# Fitting a nanobody to dihydroneopterin aldolase

This site on dihydroneopterin aldolase from Alphaproteobacteria posed a problem of mixed chemistry. Along one helix, aspartates and arginines surrounded small alanines, while a nonpolar stretch of strand and a loop glutamate lay nearby. A binder had to cover the greasy surface without stranding the charges beside it.

Target sequence: MTTRDRIFVRDFVLPAEIGIYGHEFGRTQKVRFNVTVELAGSTRGARDLTTVMSYDIVTDAIRAILARGHIQFVEMLAEEIADAVLADERAACVHVRVEKLEIIDGGVGVEIVRERRAPGG

Starting nanobody (VHH): QVQLQESGGGLVQAGGSLRLSCAASGSIGSIIFMGWYRQAPGKQREFVAISLPKSTIYAGSVKGRFTISRDNAKNTVYLQMNSLEPEDTAVYYCNVMDLDGRYWGQGTQVTVSA

Predicted starting complex, target first:
């Protein structure tokens, strides 16, 4: 059995325009992101920054998605993050957790896992 | 807290160029992004170009024609608009998001005549 090396972004909190209820529009609320990327290749002996995927790609993808407009559902936000991460060929699988922090004393949200599709299928 | 001052809009013929500027003042600590958005009459506001800490993104309709840049020392973001088309006619808005919220400028009109 082979396990993949991982990079991650843990407990990244940003203000986000998100939600479907009227009081959620026109304002931000704190959202916590946890993203783990299983790499297609090994980090062993990396001599070139382009060999290992940068976690900056993940954090900038999140910022880009939030910048484009209001997001209705945490599920949509998680899917968009996964799609953006998997656009990089160095990512084989991504684990995304998105939590709204202002609903309760804690987080509520969604967690998804998405794998790169095999060619042809 | 954060105030945005836009400039550089106006009337230009198709194929021409304009450069928009947006100066941010006030408490501008942890900026998450700065960017440009536009709204044509009867349409929803759409993003045009966004400057992120490590990258930039462009709407497909402007990629290759528009360039966003920023001067961090002056807290100013620019939008160089080349090869303008009548479809680029809109009010252009500057936007900044920091950890406290999202701030919009009042907008500057860009009109591209055929």

All structures and binding outcomes here were predicted, not measured. Residues are numbered sequentially along each chain, rather than by an antibody scheme.

The nanobody's CDR2 loop lay along the helix, supported by CDR1 and the framework, while CDR3 reached the target's P15 and E17. A script made each candidate by changing the best design so far, called the baseline.

## 1. I57P and R102D

In CDR2, I57 rested against the target's A64 and R68. In CDR3, R102 formed a salt bridge with target E17 and a hydrogen bond to the backbone of A67. Against the baseline, I57P with R102D sharply lowered predicted affinity, and the pair was dropped.

No reliable pose emerged. Aspartate may have repelled E17, and proline may have distorted CDR2.

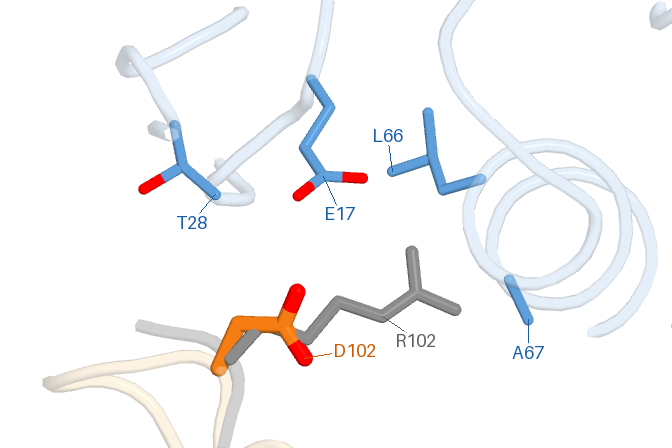
R102D laid onto the earlier pose, with the old side chain gray, the new one orange, and target E17, T28, L66 and A67 blue. Dashes in these pictures mark polar contacts in a single prediction; the description keeps to bonds found in a majority of the models.

## 2. L52N and K54A

CDR2's L52 covered target D60, R63 and A64, while nearby K54 touched D56 and D60 and hydrogen-bonded to D60 through its backbone. In the modelled complex, L52N with K54A was strongly affinity-reducing.

The binder could not be placed with confidence. Both changes removed nonpolar surface, which probably weakened packing along the helix.

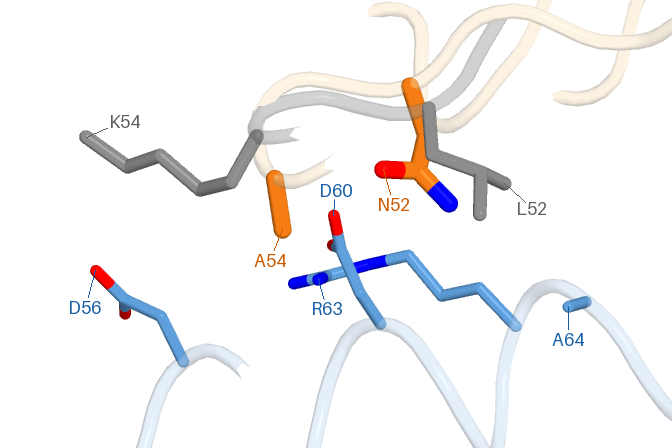
L52N and K54A overlaid on the earlier pose, beside target D56, D60, R63 and A64.

## 3. F33L and S55L

Leucines replaced CDR1's F33, which lay against target A67, and CDR2's S55, which hydrogen-bonded to target D60 through both backbone and side chain. The affinity prediction was a steep decline from the baseline.

The pose was uncertain. Losing the serine hydroxyl is a plausible cause, though the aromatic ring went with it.

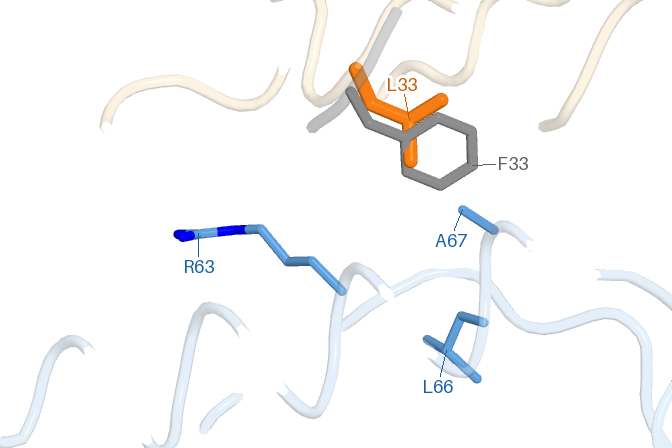
F33L beside target R63, L66 and A67.

## 4. L52F and I57T

The binder's L52 and I57 both touched target A64, with L52 also meeting D60 and R63, and I57 meeting R68. Changing them to phenylalanine and threonine greatly lowered predicted affinity.

There was no dependable pose to inspect. The ring may have crowded the helix, or threonine may have covered too little of it.

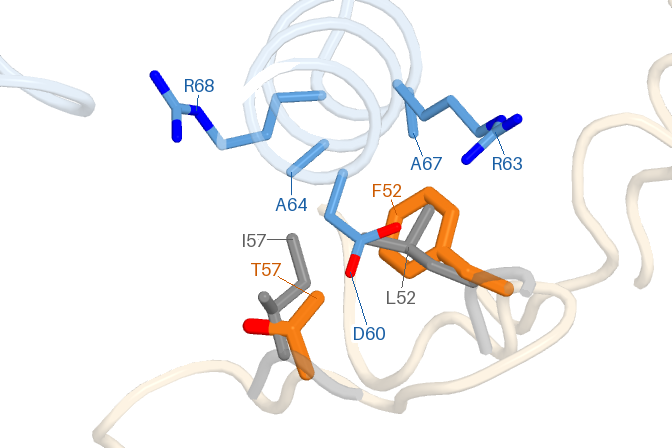
L52F and I57T with target D60, R63, A64, A67 and R68.

## 5. P53K and D98W

P53 in CDR2 leaned on target R63, while D98 in CDR3 only grazed target P15. P53K with D98W was computed to be affinity-reducing.

The binding geometry was unresolved. Lysine could have brought an unwelcome positive charge near R63, but its effect cannot be separated from tryptophan's.

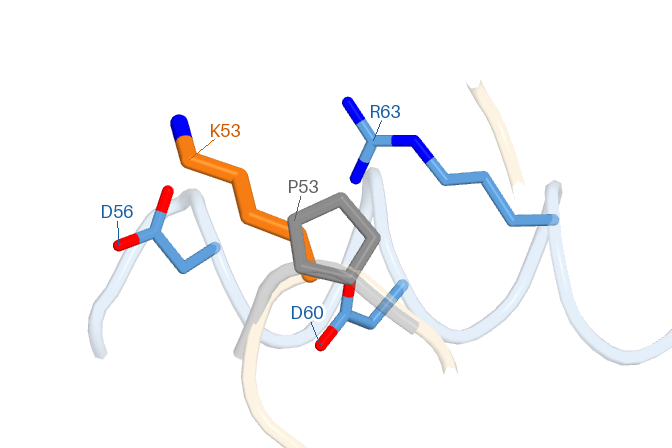
P53K near target D56, D60 and R63.

## 6. P53K and I57Y

Lysine again replaced the proline against target R63, now with tyrosine replacing the isoleucine against target A64 and R68. Predicted affinity fell far below the baseline.

Again no convincing pose appeared. Charge repulsion, a more flexible loop and tyrosine's bulk were all possible causes.

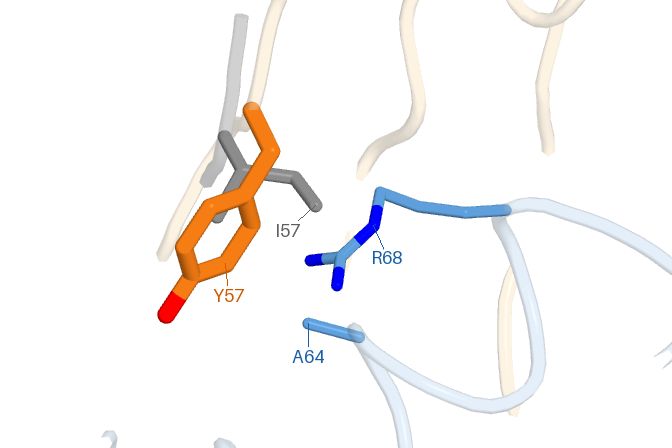
I57Y beside target A64 and R68.

## 7. L52D

This single change put aspartate where the binder's leucine had covered target D60, R63 and A64. It lowered predicted affinity by a large margin.

Although no pose was trustworthy, the loss belonged to position 52 alone. A carboxylate probably sacrificed nonpolar packing and repelled D60. The earlier asparagine and phenylalanine results were consistent with a need for leucine's shape as well as its greasiness.

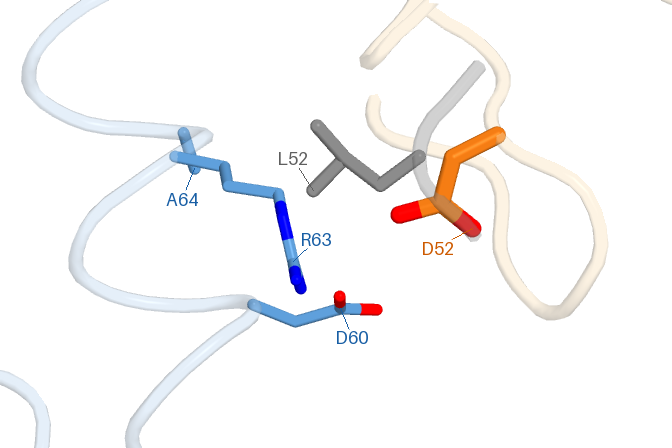
L52D superimposed on the earlier pose, with target D60, R63 and A64.

## 8. F33L and R102I

The binder's F33 touched target A67, while R102 bonded to that residue's backbone and paired with E17. In the model, F33L with R102I reduced affinity.

L33 met target R63 and A67, and I102 settled against P15 and T28. Contacts shifted elsewhere too: framework N95 gained a hydrogen bond to the A67 backbone, while binder I32 left target L14 and L52 left A64. The new contacts apparently did not repay these losses and the missing salt bridge.

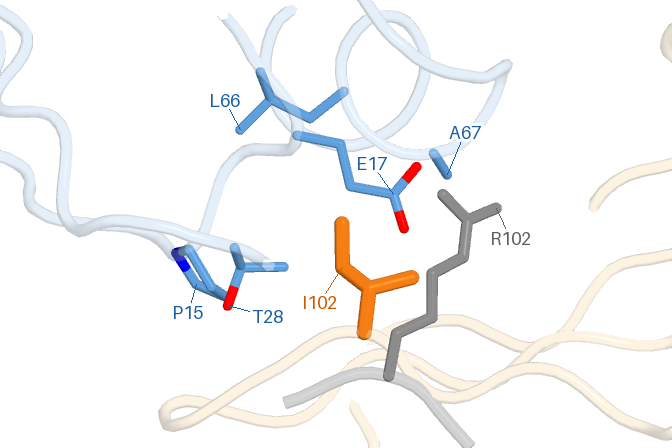
R102I among target P15, E17, T28, L66 and A67.

## 9. D98Q

Glutamine replaced the CDR3 aspartate that brushed target P15. The affinity prediction was an improvement, and D98Q entered the baseline.

Q98 still hardly reached P15, but its neighbour M97 gained contact with target T28. Removing the charge or lengthening the side chain may have let CDR3 settle differently. The residue's own contacts did not explain the gain.

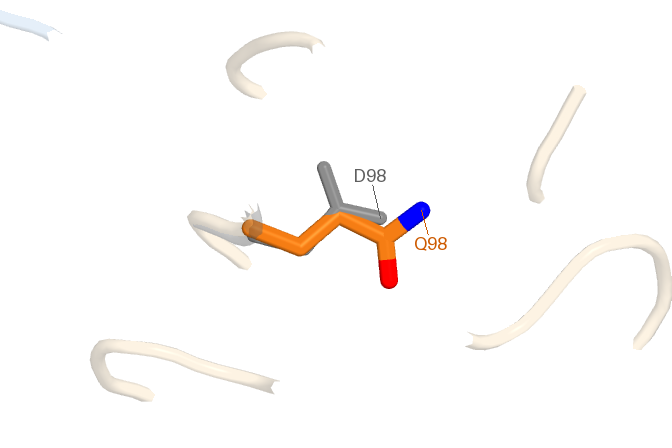
D98Q, with no target residue close enough to draw.

## 10. I50V and I57E

In the updated baseline, CDR2's I50 touched target A67 and I57 touched A64. I50V with I57E raised predicted affinity, and both were carried forward.

V50 still met A67. E57 kept the A64 contact and added a salt bridge to target R68, while binder R102 gained packing against E17. Glutamate seems well suited here, with methylenes for the alanine and a charged tip for the arginine, although valine may have shared the credit.

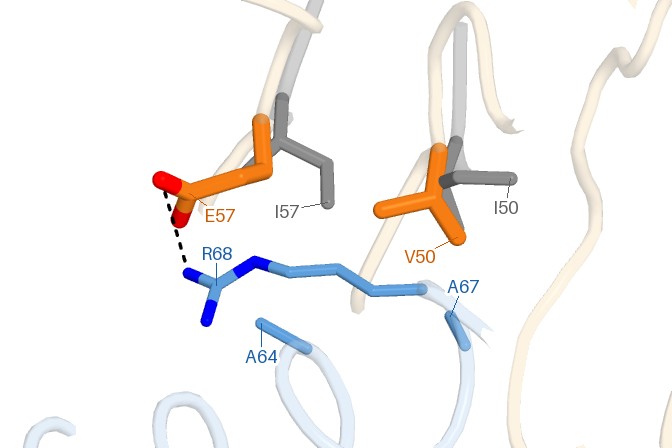
I57E and I50V facing target A64, A67 and R68.

## 11. P53I and S55T

The binder's P53 lay against target R63, and S55 hydrogen-bonded to D60. P53I with S55T was affinity-reducing in the modelled complex, so the baseline stood.

I53 kept the R63 contact and added a backbone hydrogen bond to D60. T55 kept its backbone bond, but its side chain merely pressed against D60, and R102 lost its packing on target E17. Threonine's extra methyl may have turned the hydroxyl away from its partner.

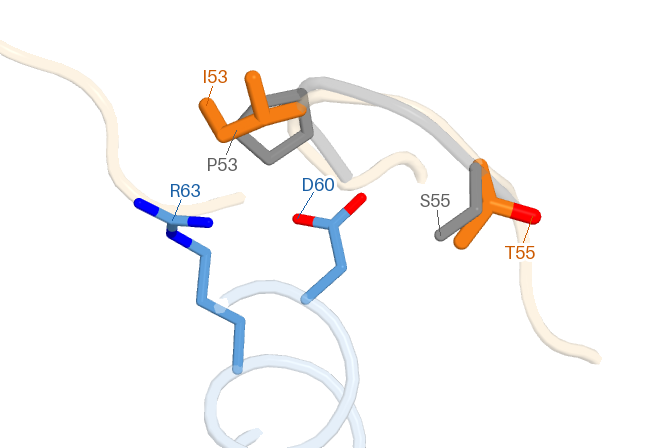
P53I and S55T beside target D60 and R63.

## 12. I32V and K54F

CDR1's I32 touched target L14, P15 and R63. CDR2's K54 touched target D56 and bonded to D60 through its backbone. With I32V and K54F, predicted affinity improved, and both joined the baseline.

V32 kept L14 and R63 but let go of P15. F54 preserved lysine's contacts and also lay against D60. A broad ring may have covered this end of the helix better than a flexible chain, despite the acidic surroundings, but neither change was tested alone.

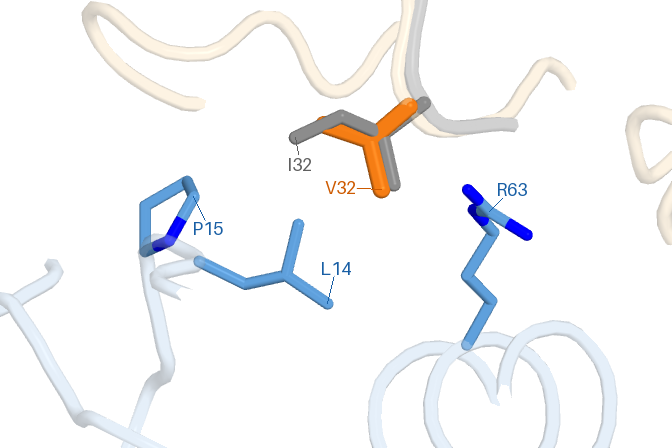
I32V with target L14, P15 and R63.

## 13. V50I and S55R

The binder's V50, against target A67, reverted to isoleucine, and arginine replaced the serine bonded to target D60. Relative to the baseline, this lowered predicted affinity.

I50 gained target A64 as binder E57 lost it, and R102 regained its bond to the A67 backbone. R55 kept the backbone bond and lay against D60 without forming a salt bridge. Losing serine's side-chain bond may have outweighed the gains.

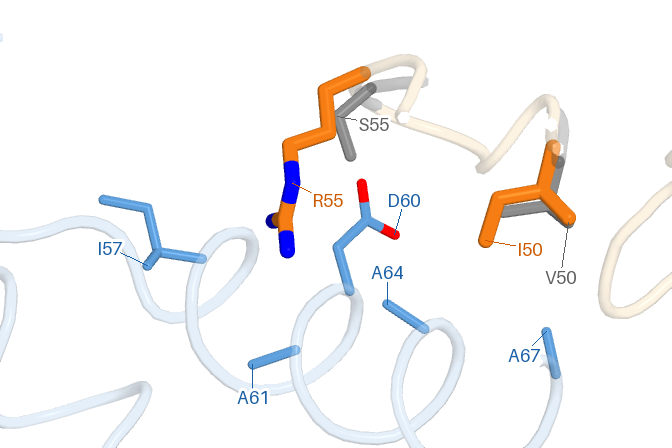
S55R and V50I with the target's own I57, D60, A61, A64 and A67.

## 14. F54V and S55D

The binder's F54 covered target D56 and D60, next to the S55 hydroxyl bonded to D60. F54V with S55D was predicted to reduce affinity.

V54 reached the same partners with a smaller side chain, while D55 retained only the backbone bond. Replacing a hydrogen-bond donor with a negative charge beside D60 was a likely cost.

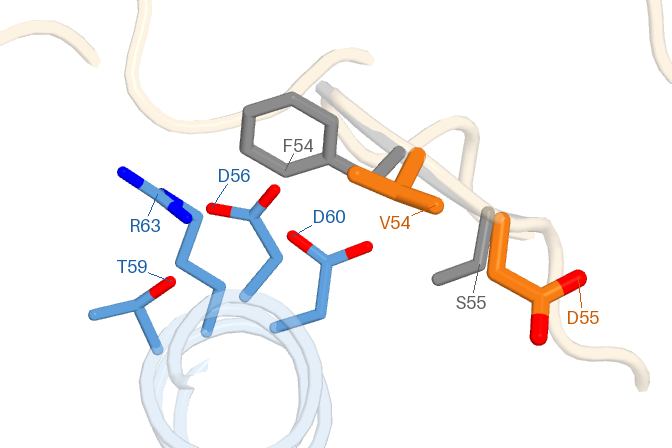
F54V and S55D near target D56, T59, D60 and R63.

## 15. P53Y and R102K

Tyrosine replaced the proline on target R63, and lysine replaced the arginine paired with target E17. Computed affinity declined from the baseline.

Y53 touched R63 and made a backbone bond to D60, and K102 kept the salt bridge, so the contacts offered no clear explanation. Proline's rigidity or arginine's broader charged group may have mattered.

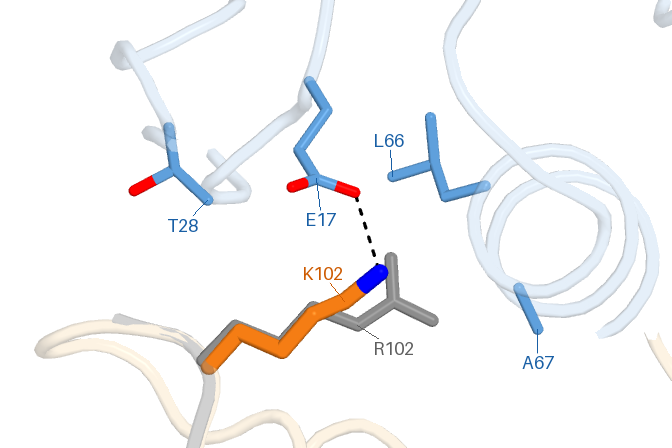
R102K beside target E17, T28, L66 and A67.

## 16. P53W and L99S

The binder's P53 rested on target R63, while CDR3's L99 skimmed V13, L14 and P15. P53W with L99S lowered predicted affinity.

W53 held R63 and bonded to D60 through its backbone, and S99 skimmed only P15. Binder V32 and R102 gained contacts with target P15 and A67, respectively. The cost may have come from a looser CDR2 or thinner cover over the strand, but the contacts did not settle it.

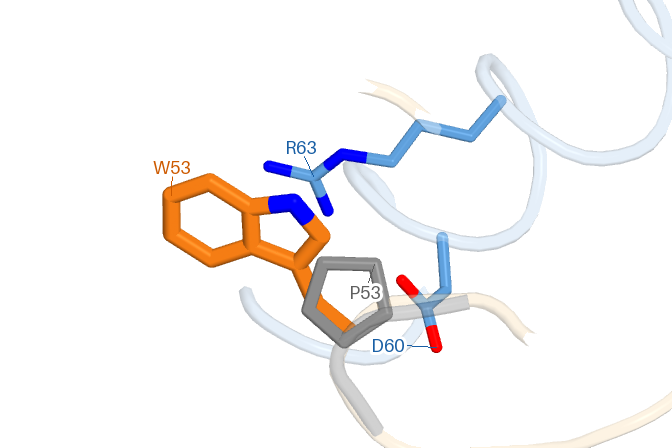
P53W next to target D60 and R63.

## 17. F54T and Q98N

The binder's F54 lay across target D56 and D60, and Q98 just reached P15. In the modelled complex, F54T with Q98N was affinity-reducing.

T54 traded packing on D60 for a side-chain hydrogen bond, while S55 lost its backbone bond there. R102 gained bonds to the backbone of target L66 and A67, but M97 lost the T28 contact that had arrived with Q98. The added polar contacts apparently could not offset these losses.

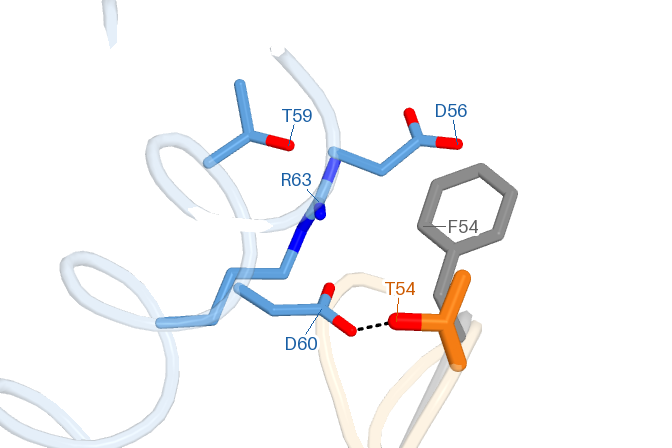
F54T among target D56, T59, D60 and R63.

## 18. P53E and R102M

Glutamate replaced the proline against target R63, and methionine replaced the arginine paired with target E17. The affinity prediction was a large decline from the baseline.

E53 touched R63 without forming a salt bridge and made a backbone bond to D60. M102 touched E17 but could not balance its charge. The lost ion pair and an extra acid near D60 may both have contributed.

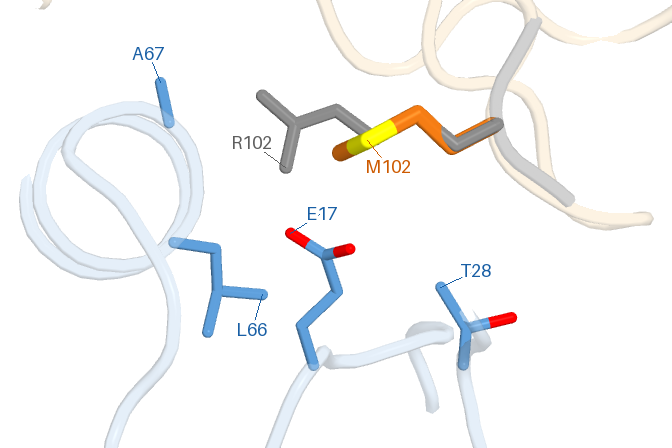
R102M with target E17, T28, L66 and A67.

## 19. F54R and S55H

Arginine replaced the ring over target D56 and D60, and histidine replaced the serine bonded to D60. Together they lowered predicted affinity, leaving the baseline unchanged.

R54 formed a salt bridge with D56. H55 hydrogen-bonded to D60 through its side chain but lacked serine's backbone bond. The larger residue may have displaced the loop, and an exposed salt bridge often earns little in water.

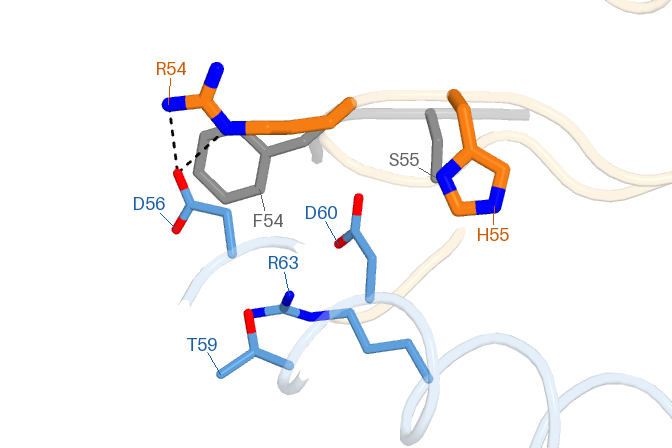
F54R and S55H beside target D56, T59, D60 and R63.

## What this target wants

The best design carried I32V, I50V, K54F, I57E and D98Q. It was predicted to bind far better than the start, with a confidently modelled interface.

Final sequence: QVQLQESGGGLVQAGGSLRLSCAASGSIGSIVFMGWYRQAPGKQREFVAVSLPFSTEYAGSVKGRFTISRDNAKNTVYLQMNSLEPEDTAVYYCNVMQLDGRYWGQGTQVTVSA

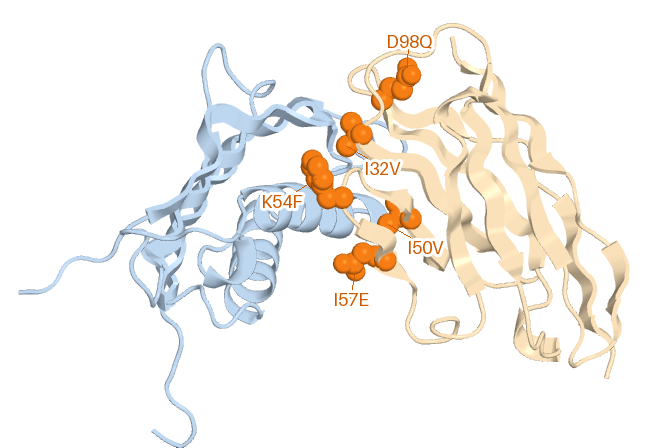
The final complex, with the target pale blue, the binder pale orange, and side chains that differ from the start as orange spheres.

The predictions favored a CDR2 closely matched to the helix: leucine at 52 over target D60, R63 and A64, proline at 53 against R63, and a small hydrogen-bond donor, serine, at 55 for D60. They also favored an aromatic ring at 54 and glutamate at 57 opposite target R68, though each arrived alongside a trim from isoleucine to valine, at 32 and 50 respectively.

Around that core, the binder's F33, Y37 and V50 covered target A67, with Y37 also bonding to its backbone, while F47 met R68 and V32 met L14 and R63. In CDR3, the predictions favored arginine at 102 for target E17, and glutamine at 98 with M97 lying against P15 and T28.

The clearest thing to avoid was an acid at 52. Every candidate that replaced P53, S55 or R102 also lost predicted affinity, although each carried a second change. Overall, the predictions favored snug nonpolar packing with a few well-placed polar partners, and an extra hydrogen bond or salt bridge was no guarantee of a gain.